# Changing a nanobody against a SUKH-3 domain-containing protein

The target, a SUKH-3 domain-containing protein from Actinomycetes: MDLDVSSESRAALAAQGWTKDRSVDVSALIGRLEAVGFRVDDWMRGVLGSLVGIRVSPVNEDGVNFQNGDPFVVDPLAIGVRHFSEARELQDRFKVTFCPLGWWLCRSHVYFSTEGPVVASLPGVIWHVGSTLSEAIDMMLLGNRPLVRLLSEDGMESRDF

The starting nanobody, numbered sequentially rather than by an antibody scheme: EVQLVESGGGLVQPGGSLRLSCVGSGRSISDALMGWYRQAPGQEPEFLARIFSSGKTYYADSVKGRFTISRDLAKSTVYLQMDYLKPEDTAVYYCNALYQGRIRSAWGQGTQVTVSS

The two are predicted to dock like this:
Amino acid sequence: MDLDVSSESRAALAAQGWTKDRSVDVSALIGRLEAVGFRVDDWMRGVLGSLVGIRVSPVNEDGVNFQNGDPFVVDPLAIGVRHFSEARELQDRFKVTFCPLGWWLCRSHVYFSTEGPVVASLPGVIWHVGSTLSEAIDMMLLGNRPLVRLLSEDGMESRDF
Amino acid sequence: EVQLVESGGGLVQPGGSLRLSCVGSGRSISDALMGWYRQAPGQEPEFLARIFSSGKTYYADSVKGRFTISRDLAKSTVYLQMDYLKPEDTAVYYCNALYQGRIRSAWGQGTQVTVSS
């Protein structure tokens, strides 16, 4: 599967063994996700087959937009099997079907959608990571724009939508 | 740059209690979202508890009712009180600071907790 990411993000993924032809058998993984209630379409299956098992650190940990050394890790079972209720709340909020992707910043749970956003969630916080998968990967690896906070319960307004 | 140092880990019998400490230095923790995580051998890290700058707290279901997060801002310290400990609580425990505004995530190096008879 070819990803429409920047050349820098592509190089970072390639350094971790990713290629556009990468295709891991995810049939058992998808079966477990569907058993807990997720709906995984053909495009999502292609994404998981391309990315599952990839662990990639940010290209620049001291970026202008934010400082982060936390890796992006594609491990949908680590979050999806135990957190379907979280995913259902996000699906209701965004009116899209989400699939778990893995974790990122502060062990947040990353969910992606076929025709909607990529979000990262942890208790009391929701971030908009990208409007597409490729934008979200560029964000997590490059910090190429400010991270948009959709919800925070610490009393600060979420003004960066 | 904030630095975090965890302490208070050790060996404890099942049903016992421990209190972990996380001391922050280099930057105030007063405006950080402070969290506790753990990682057992062969497992992925697990979120346990978070305390927001407002003082609001969140807990993972696996520890709710047994673990309590708190902080003492004068000492630049966040605590994790762990009660009714079980062998499955055996792990390295980590503290994290997440700063608002320009986002910054910082981790401590961890403290070992071992629960066995």

Every structure and binding effect described here was computed, and none was measured.

1. Our calculations indicated that L98F, Q100R and R104S, made together in the binder's CDR3, strongly disfavored complex formation. Originally, L98 lay against the target's C106 and W127, Q100 grazed R149, S152 and D154, and R104 leaned on Q67. The variant could not be placed reliably on the target, so there were no new contacts to compare and no single change could be blamed. The starting design remained the running best.

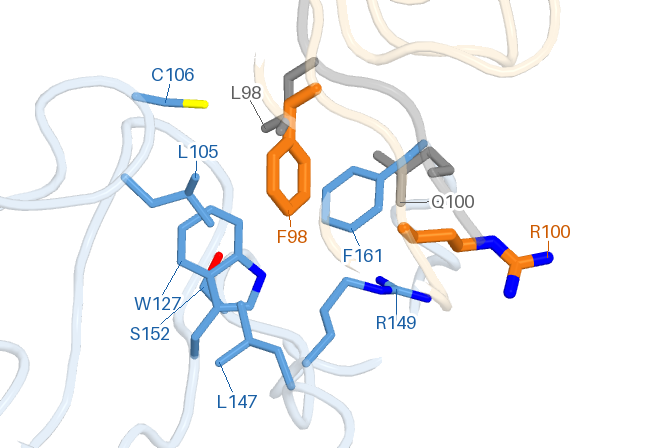
L98F and Q100R near the target's C106, W127, R149 and S152, with old side chains in gray, new ones in orange and target residues in blue. The close-ups each come from a single predicted structure, whose polar contacts are dashed; some don't hold up in repeat predictions, and the text doesn't count them.

2. Predicted binding under F52V in CDR2, with L98Q and S105T in CDR3, was impaired. The ring of F52 had covered the target's G124, V125, E153 and D154, whereas the smaller valine reached only E153. Q98 put a polar amide against the largely nonpolar L105, C106 and W127, and T105 touched D70 without the hydrogen bond serine had made. Any of these could have contributed, and the set was dropped.

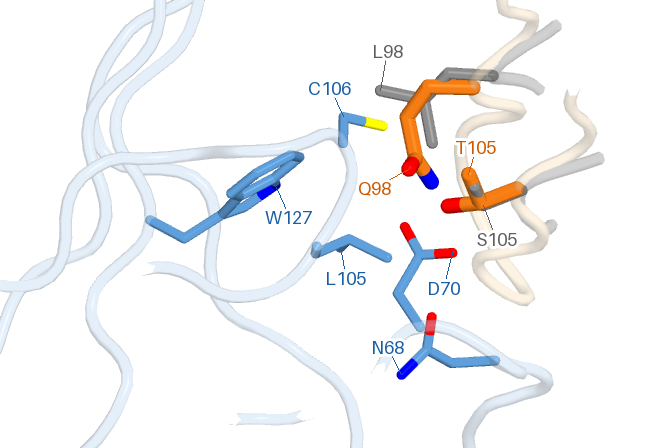
S105T and L98Q beside the target's D70, L105, C106 and W127.

3. With R104S alone on the binder, predicted affinity increased relative to the running best. Arginine had only rested against the target's Q67, while serine hydrogen-bonded to it. Next door, the binder's S105 gave up its hydrogen bond to D70 and formed a backbone-to-backbone one with Q67, and Q100 and R102 gained contact with R149 and N65, respectively. Removing the arginine may have let this stretch of CDR3 settle better along the target's loop. R104S was carried forward.

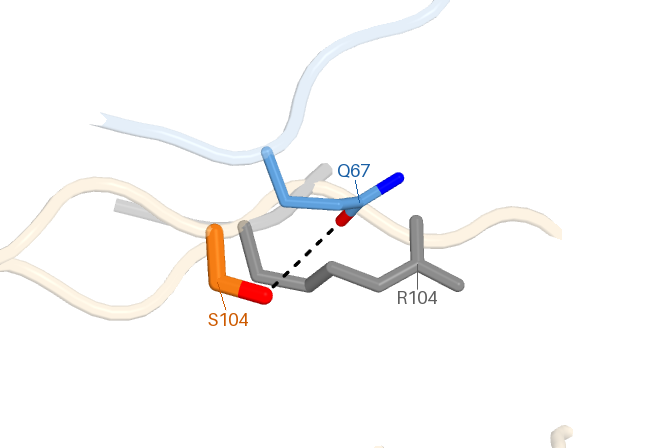
R104S next to the target's Q67.

4. The I103Y mutant was expected to bind far less avidly than the running best. This CDR3 isoleucine sat among the target's hydrophobic F66, L105 and L147. Tyrosine kept the backbone hydrogen bond to Q67 and reached W127 and F161, but lost F66. The binder's Y37, Q100 and R102 also lost contact with C106, R149 and F66, respectively, suggesting that the large ring displaced its neighbors. Isoleucine stayed.

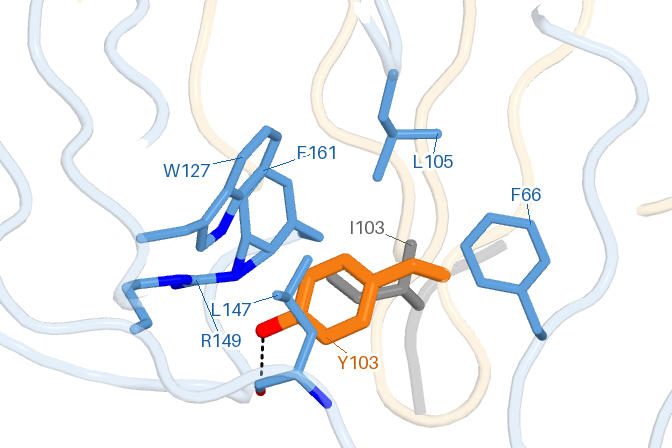
I103Y among the target's F66, L105, W127, L147 and F161.

5. Bearing the S105T substitution on its own, the binder was predicted to bind more strongly. Threonine preserved the backbone hydrogen bonds to the target's Q67, added a hydrogen bond to N68, and nestled against L105 and C106. Its hydroxyl and methyl groups seem well suited to a spot where a polar loop meets a nonpolar patch. This change had been part of the unsuccessful second variant, a reminder that a combination says little about each member. It joined R104S in the running best.

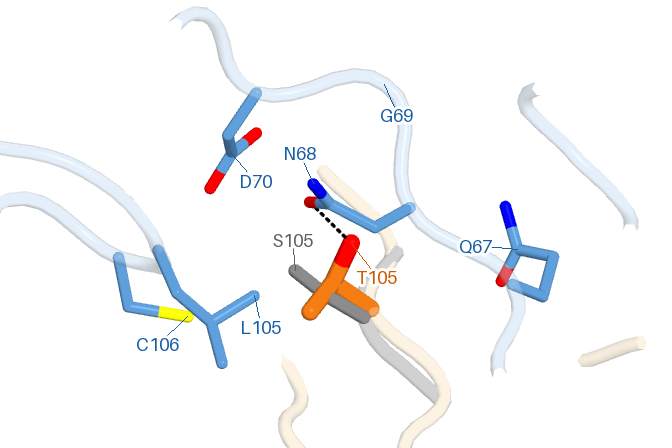
S105T beside the target's Q67, N68, L105 and C106.

6. The computed binding verdict for I103V was steady. Valine, one carbon shorter, no longer reached the target's W127, which isoleucine touched in the running best, but it held on to F66, L105, L147 and the backbone bond to Q67. In CDR2, a hydrogen bond to E153 passed from S54 to Y58. A compact, branched side chain appeared sufficient at 103, but with no clear gain, isoleucine was retained.

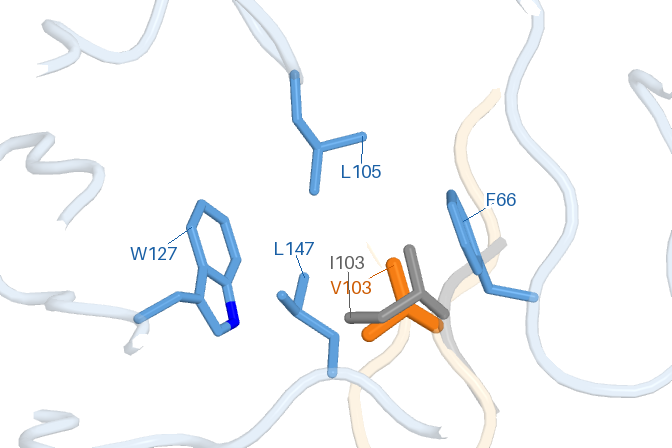
I103V with the target's F66, L105, W127 and L147.

7. Our calculations indicated that I103M disfavored complex formation. Methionine still met the target's F66, W127 and L147 but missed L105, and the binder's S104 and T105 each lost a hydrogen bond to Q67. Hydrophobicity alone was apparently not enough. Isoleucine and valine both branch at the beta carbon, which favors an extended backbone and may help keep this segment aligned with Q67. The change was discarded.

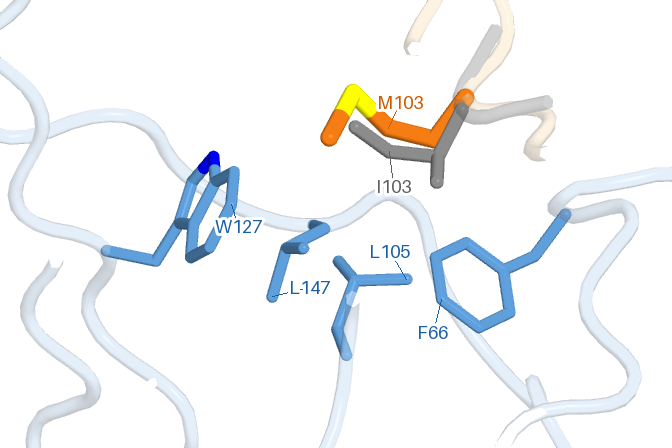
I103M with the target's F66, L105, W127 and L147.

8. Modelled binding under L98Y, Q100I and T105S was severely impaired, and no trustworthy binding arrangement emerged. In the running best, L98 touched the target's C106 and W127, Q100 touched V125, and T105 linked Q67 and N68 to L105 and C106. Returning to serine undid an earlier gain, and tyrosine may have been too bulky at 98, but the effects could not be separated. None of the three was kept.

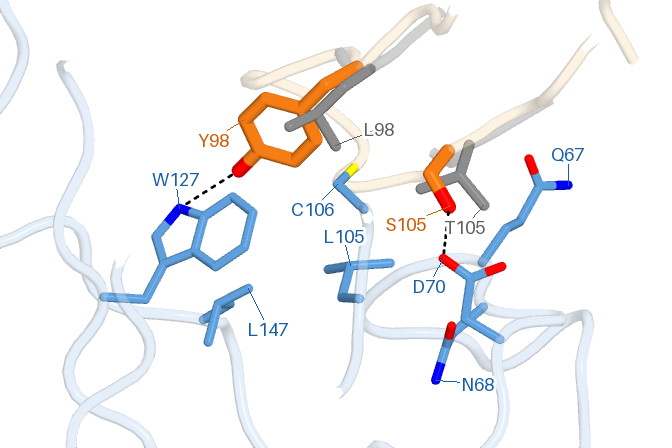
T105S and L98Y near the target's Q67, N68, L105, C106 and W127.

9. With R102G in the binder's CDR3, predicted affinity decreased sharply. Arginine had formed a salt bridge with the target's D62, hydrogen-bonded to the backbone of G63 and V64, and lain against F66. Glycine, with no side chain, only brushed N65, and the binder's T105 lost a backbone hydrogen bond to Q67. A long, positively charged side chain seems well matched to this loop's acidic group and backbone carbonyls. R102 stayed.

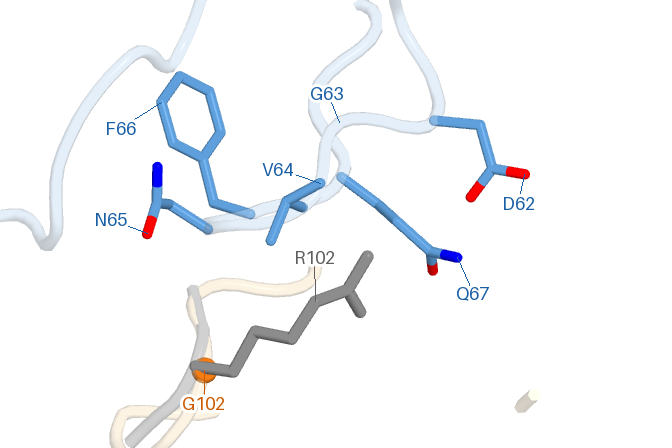
R102G along the target's loop from D62 to Q67.

10. The R102L mutant was expected to bind less avidly than the running best, though the drop was smaller than with glycine. Leucine made contact with the target's N65 and F66 but could not replace arginine's salt bridge or hydrogen bonds, and the binder's T105 lost hydrogen bonds to Q67 and N68. Together, the two variants suggested that both arginine's hydrocarbon stem and its charged tip were useful. Leucine was not adopted.

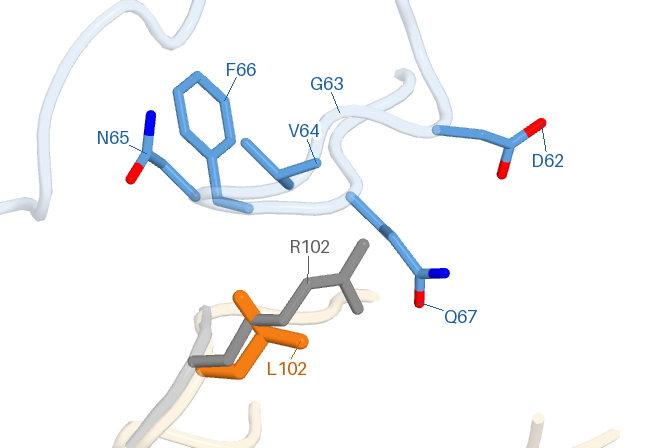
R102L beside the target's D62, G63, V64, N65 and F66.

11. Bearing S104A, the binder was predicted to bind with about unchanged strength. Alanine touched the target's Q67 but could not make serine's hydrogen bond. Elsewhere, the binder's Q100 gained a hydrogen bond to S152 and S54 lost one to E153. The earlier benefit of R104S therefore probably came more from removing arginine than from adding a hydroxyl. Serine remained in the running best.

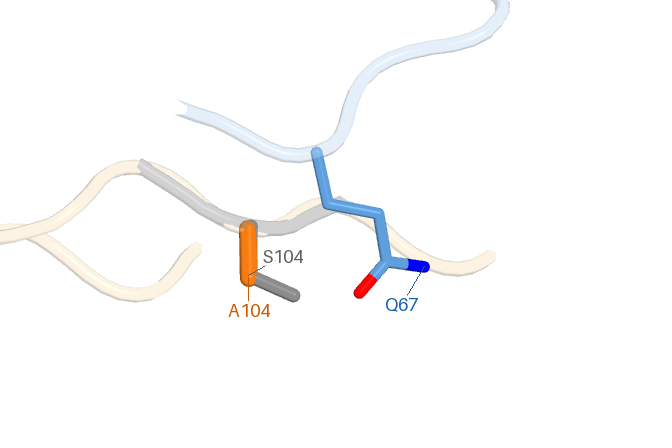
S104A next to the target's Q67.

12. The computed verdict for K56I in CDR2, with Q100L and T105D in CDR3, was much worse binding. The modelling found no dependable placement for this variant. K56 had rested on the target's acidic E153, and Q100 on V125. Aspartate at 105 would bring a negative charge close to the nonpolar L105 and C106 and the acidic D70, a plausible liability that was never tested alone. All three changes were dropped.

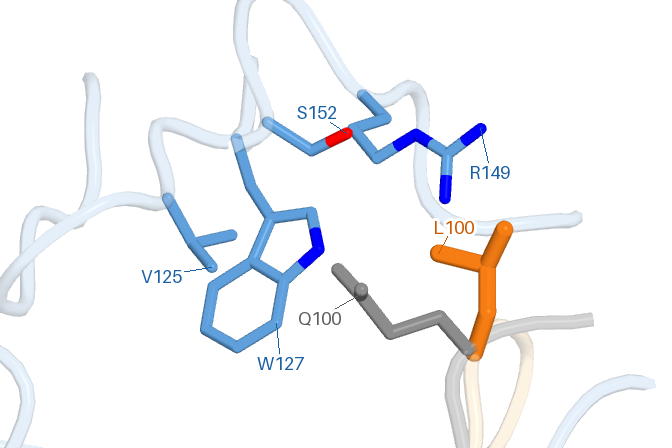
Q100L near the target's V125, W127, R149 and S152, with the variant laid onto the earlier design's pose.

13. Our calculations indicated that T105W strongly disfavored complex formation. Tryptophan spread over the target's Q67, G69, D70, L105 and C106, but lost threonine's hydrogen bond to N68 and the backbone-to-backbone pairing with Q67. The binder's framework suffered too: Y37 lost its hydrogen bond to C106 and its contact with R107, and P45 lost its backbone bond to R107. The big ring probably wedged the surfaces apart, so threonine stayed.

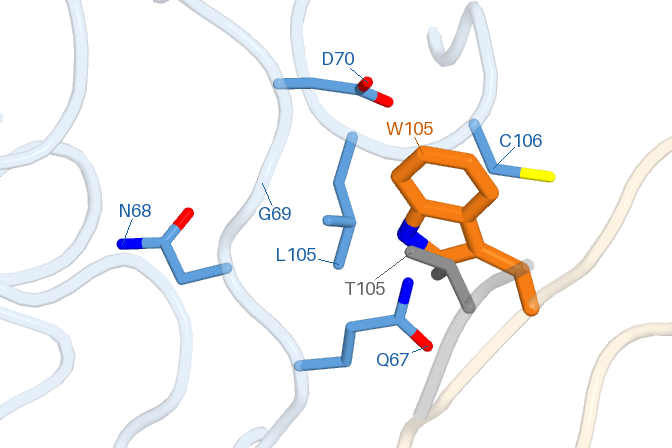
T105W against the target's Q67, G69, D70, L105 and C106.

14. Predicted binding under R50F in CDR2, with L98S and I103R in CDR3, was greatly impaired, and the nanobody docked differently. F50 met the target's F94 and L150 instead of L122, S98 hydrogen-bonded to S131, and R103 formed a salt bridge with D4. Replacing both L98 and I103 with polar residues plausibly removed the hydrophobic match to the patch around W127, although R50F may have contributed. The variant was set aside.

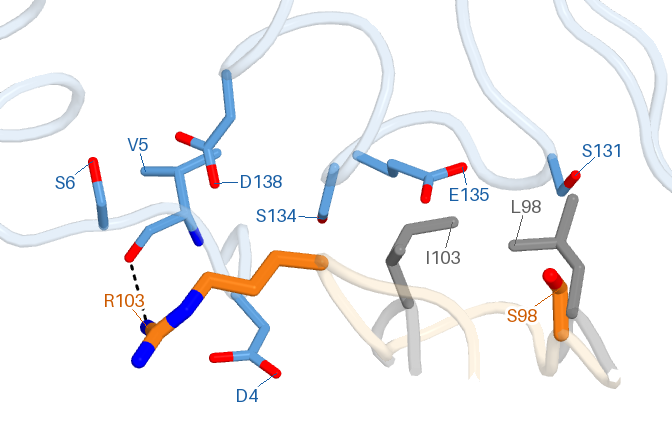
I103R and L98S near the target's D4, S131, S134 and D138, with the old binder laid onto the new pose.

15. With S54G in the binder's CDR2, predicted affinity roughly matched the running best. Serine had hydrogen-bonded to the target's E153, whereas glycine made no consistent contact, and the binder's Q100 picked up R149. The serine bond had also vanished in other neutral variants, so it was probably worth little. With nothing gained, S54 was kept.

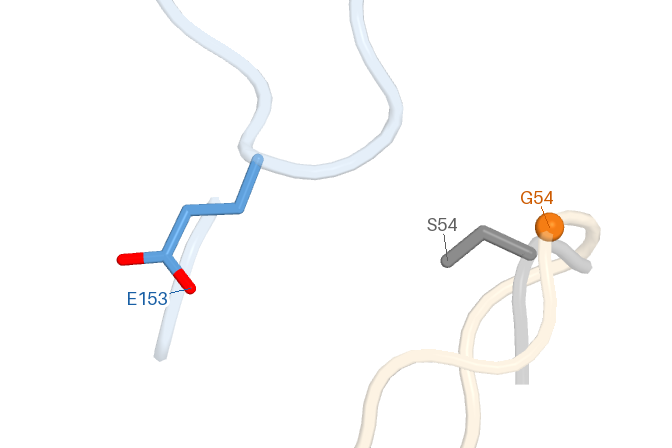
S54G near the target's E153.

16. The mutant combining R50I, F52H and S53T in CDR2 was expected to bind more avidly than the running best. I50 kept arginine's contact with the target's L122, now with a purely nonpolar side chain. H52 gave up V125 but lay against G124, E153 and D154 and hydrogen-bonded to the backbone of P123, which phenylalanine's ring could not do. S53 had made no lasting contact, whereas T53 bonded to D154 through both backbone and side chain. Each looked chemically sensible, but none was tested alone, so the credit belonged to the set. All three were carried forward.

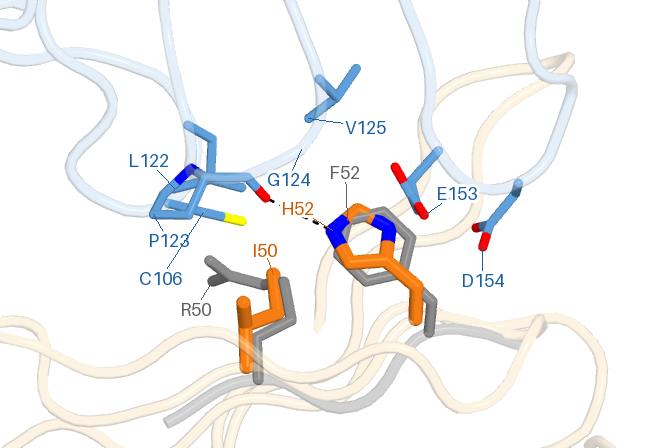
F52H and R50I beside the target's L122, P123, G124, E153 and D154.

17. Bearing L98F alone, the binder was predicted to bind less strongly. Phenylalanine touched the same target residues as leucine, namely L105, C106 and W127, while the binder's T105 lost its contact with C106. The rigid ring may have crowded this shared patch, though so small a difference in contacts did not fully explain the result. Leucine was retained.

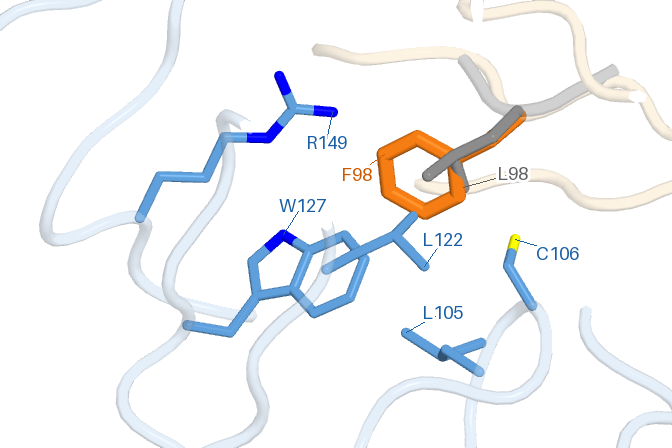
L98F against the target's L105, C106 and W127.

18. The computed binding verdict for S104M was steady. Methionine rested on the target's Q67 in place of serine's hydrogen bond, and the binder's T105 lost a backbone bond to the same residue. Since a long neutral side chain did about as well as a short one, arginine's drawback here may have been its charged end more than its length. Serine was kept.

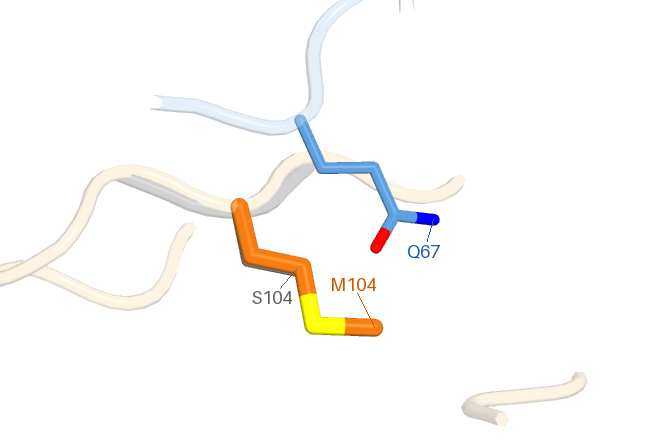
S104M next to the target's Q67.

The best design overall was variant 16, which carried R50I, F52H, S53T, R104S and S105T. It was predicted to bind far better than the starting nanobody, and its interface was modelled with confidence.

Its sequence: EVQLVESGGGLVQPGGSLRLSCVGSGRSISDALMGWYRQAPGQEPEFLAIIHTSGKTYYADSVKGRFTISRDLAKSTVYLQMDYLKPEDTAVYYCNALYQGRISTAWGQGTQVTVSS

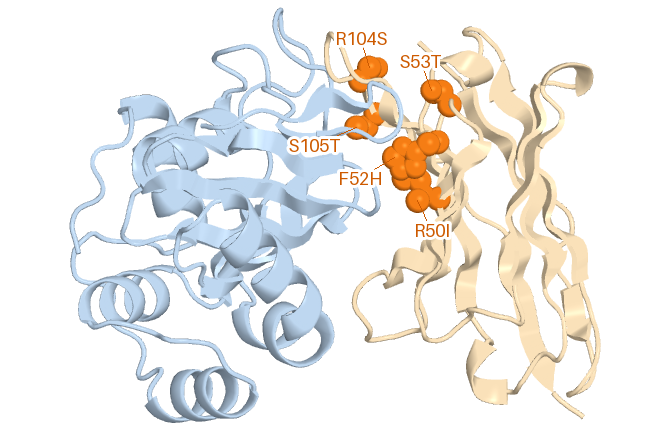
The whole final complex, with the target in pale blue, the binder in pale orange and the side chains that differ from the start as orange spheres.

For this target, the predictions favored a CDR3 that follows the loop from D62 to N68 while covering the hydrophobic patch of F66, L105, C106, W127 and L147. On the binder, that meant arginine at 102 for the target's D62 and nearby backbone, isoleucine or valine at 103, leucine at 98, and threonine at 105 to span polar and nonpolar neighbors. Position 104 was permissive, with neutral serine, alanine and methionine doing about equally well.

In CDR2, the predictions favored I50, H52 and T53 as a group, offering a nonpolar partner to the target's L122 and hydrogen bonds to P123 and D154. The side chain at 54 appeared dispensable. The binder's Y58 and its framework residues Y37, E44, P45, F47 and W107 completed the interface, though they were never varied.

The predictions argued against larger aromatic side chains at binder positions 98, 103 and 105, methionine at 103, arginine at 104, and giving up the arginine at 102. Touching more of the target did not help when it cost neighboring contacts, and the computed results favored compact side chains that left the backbone pairing with the target's Q67 intact.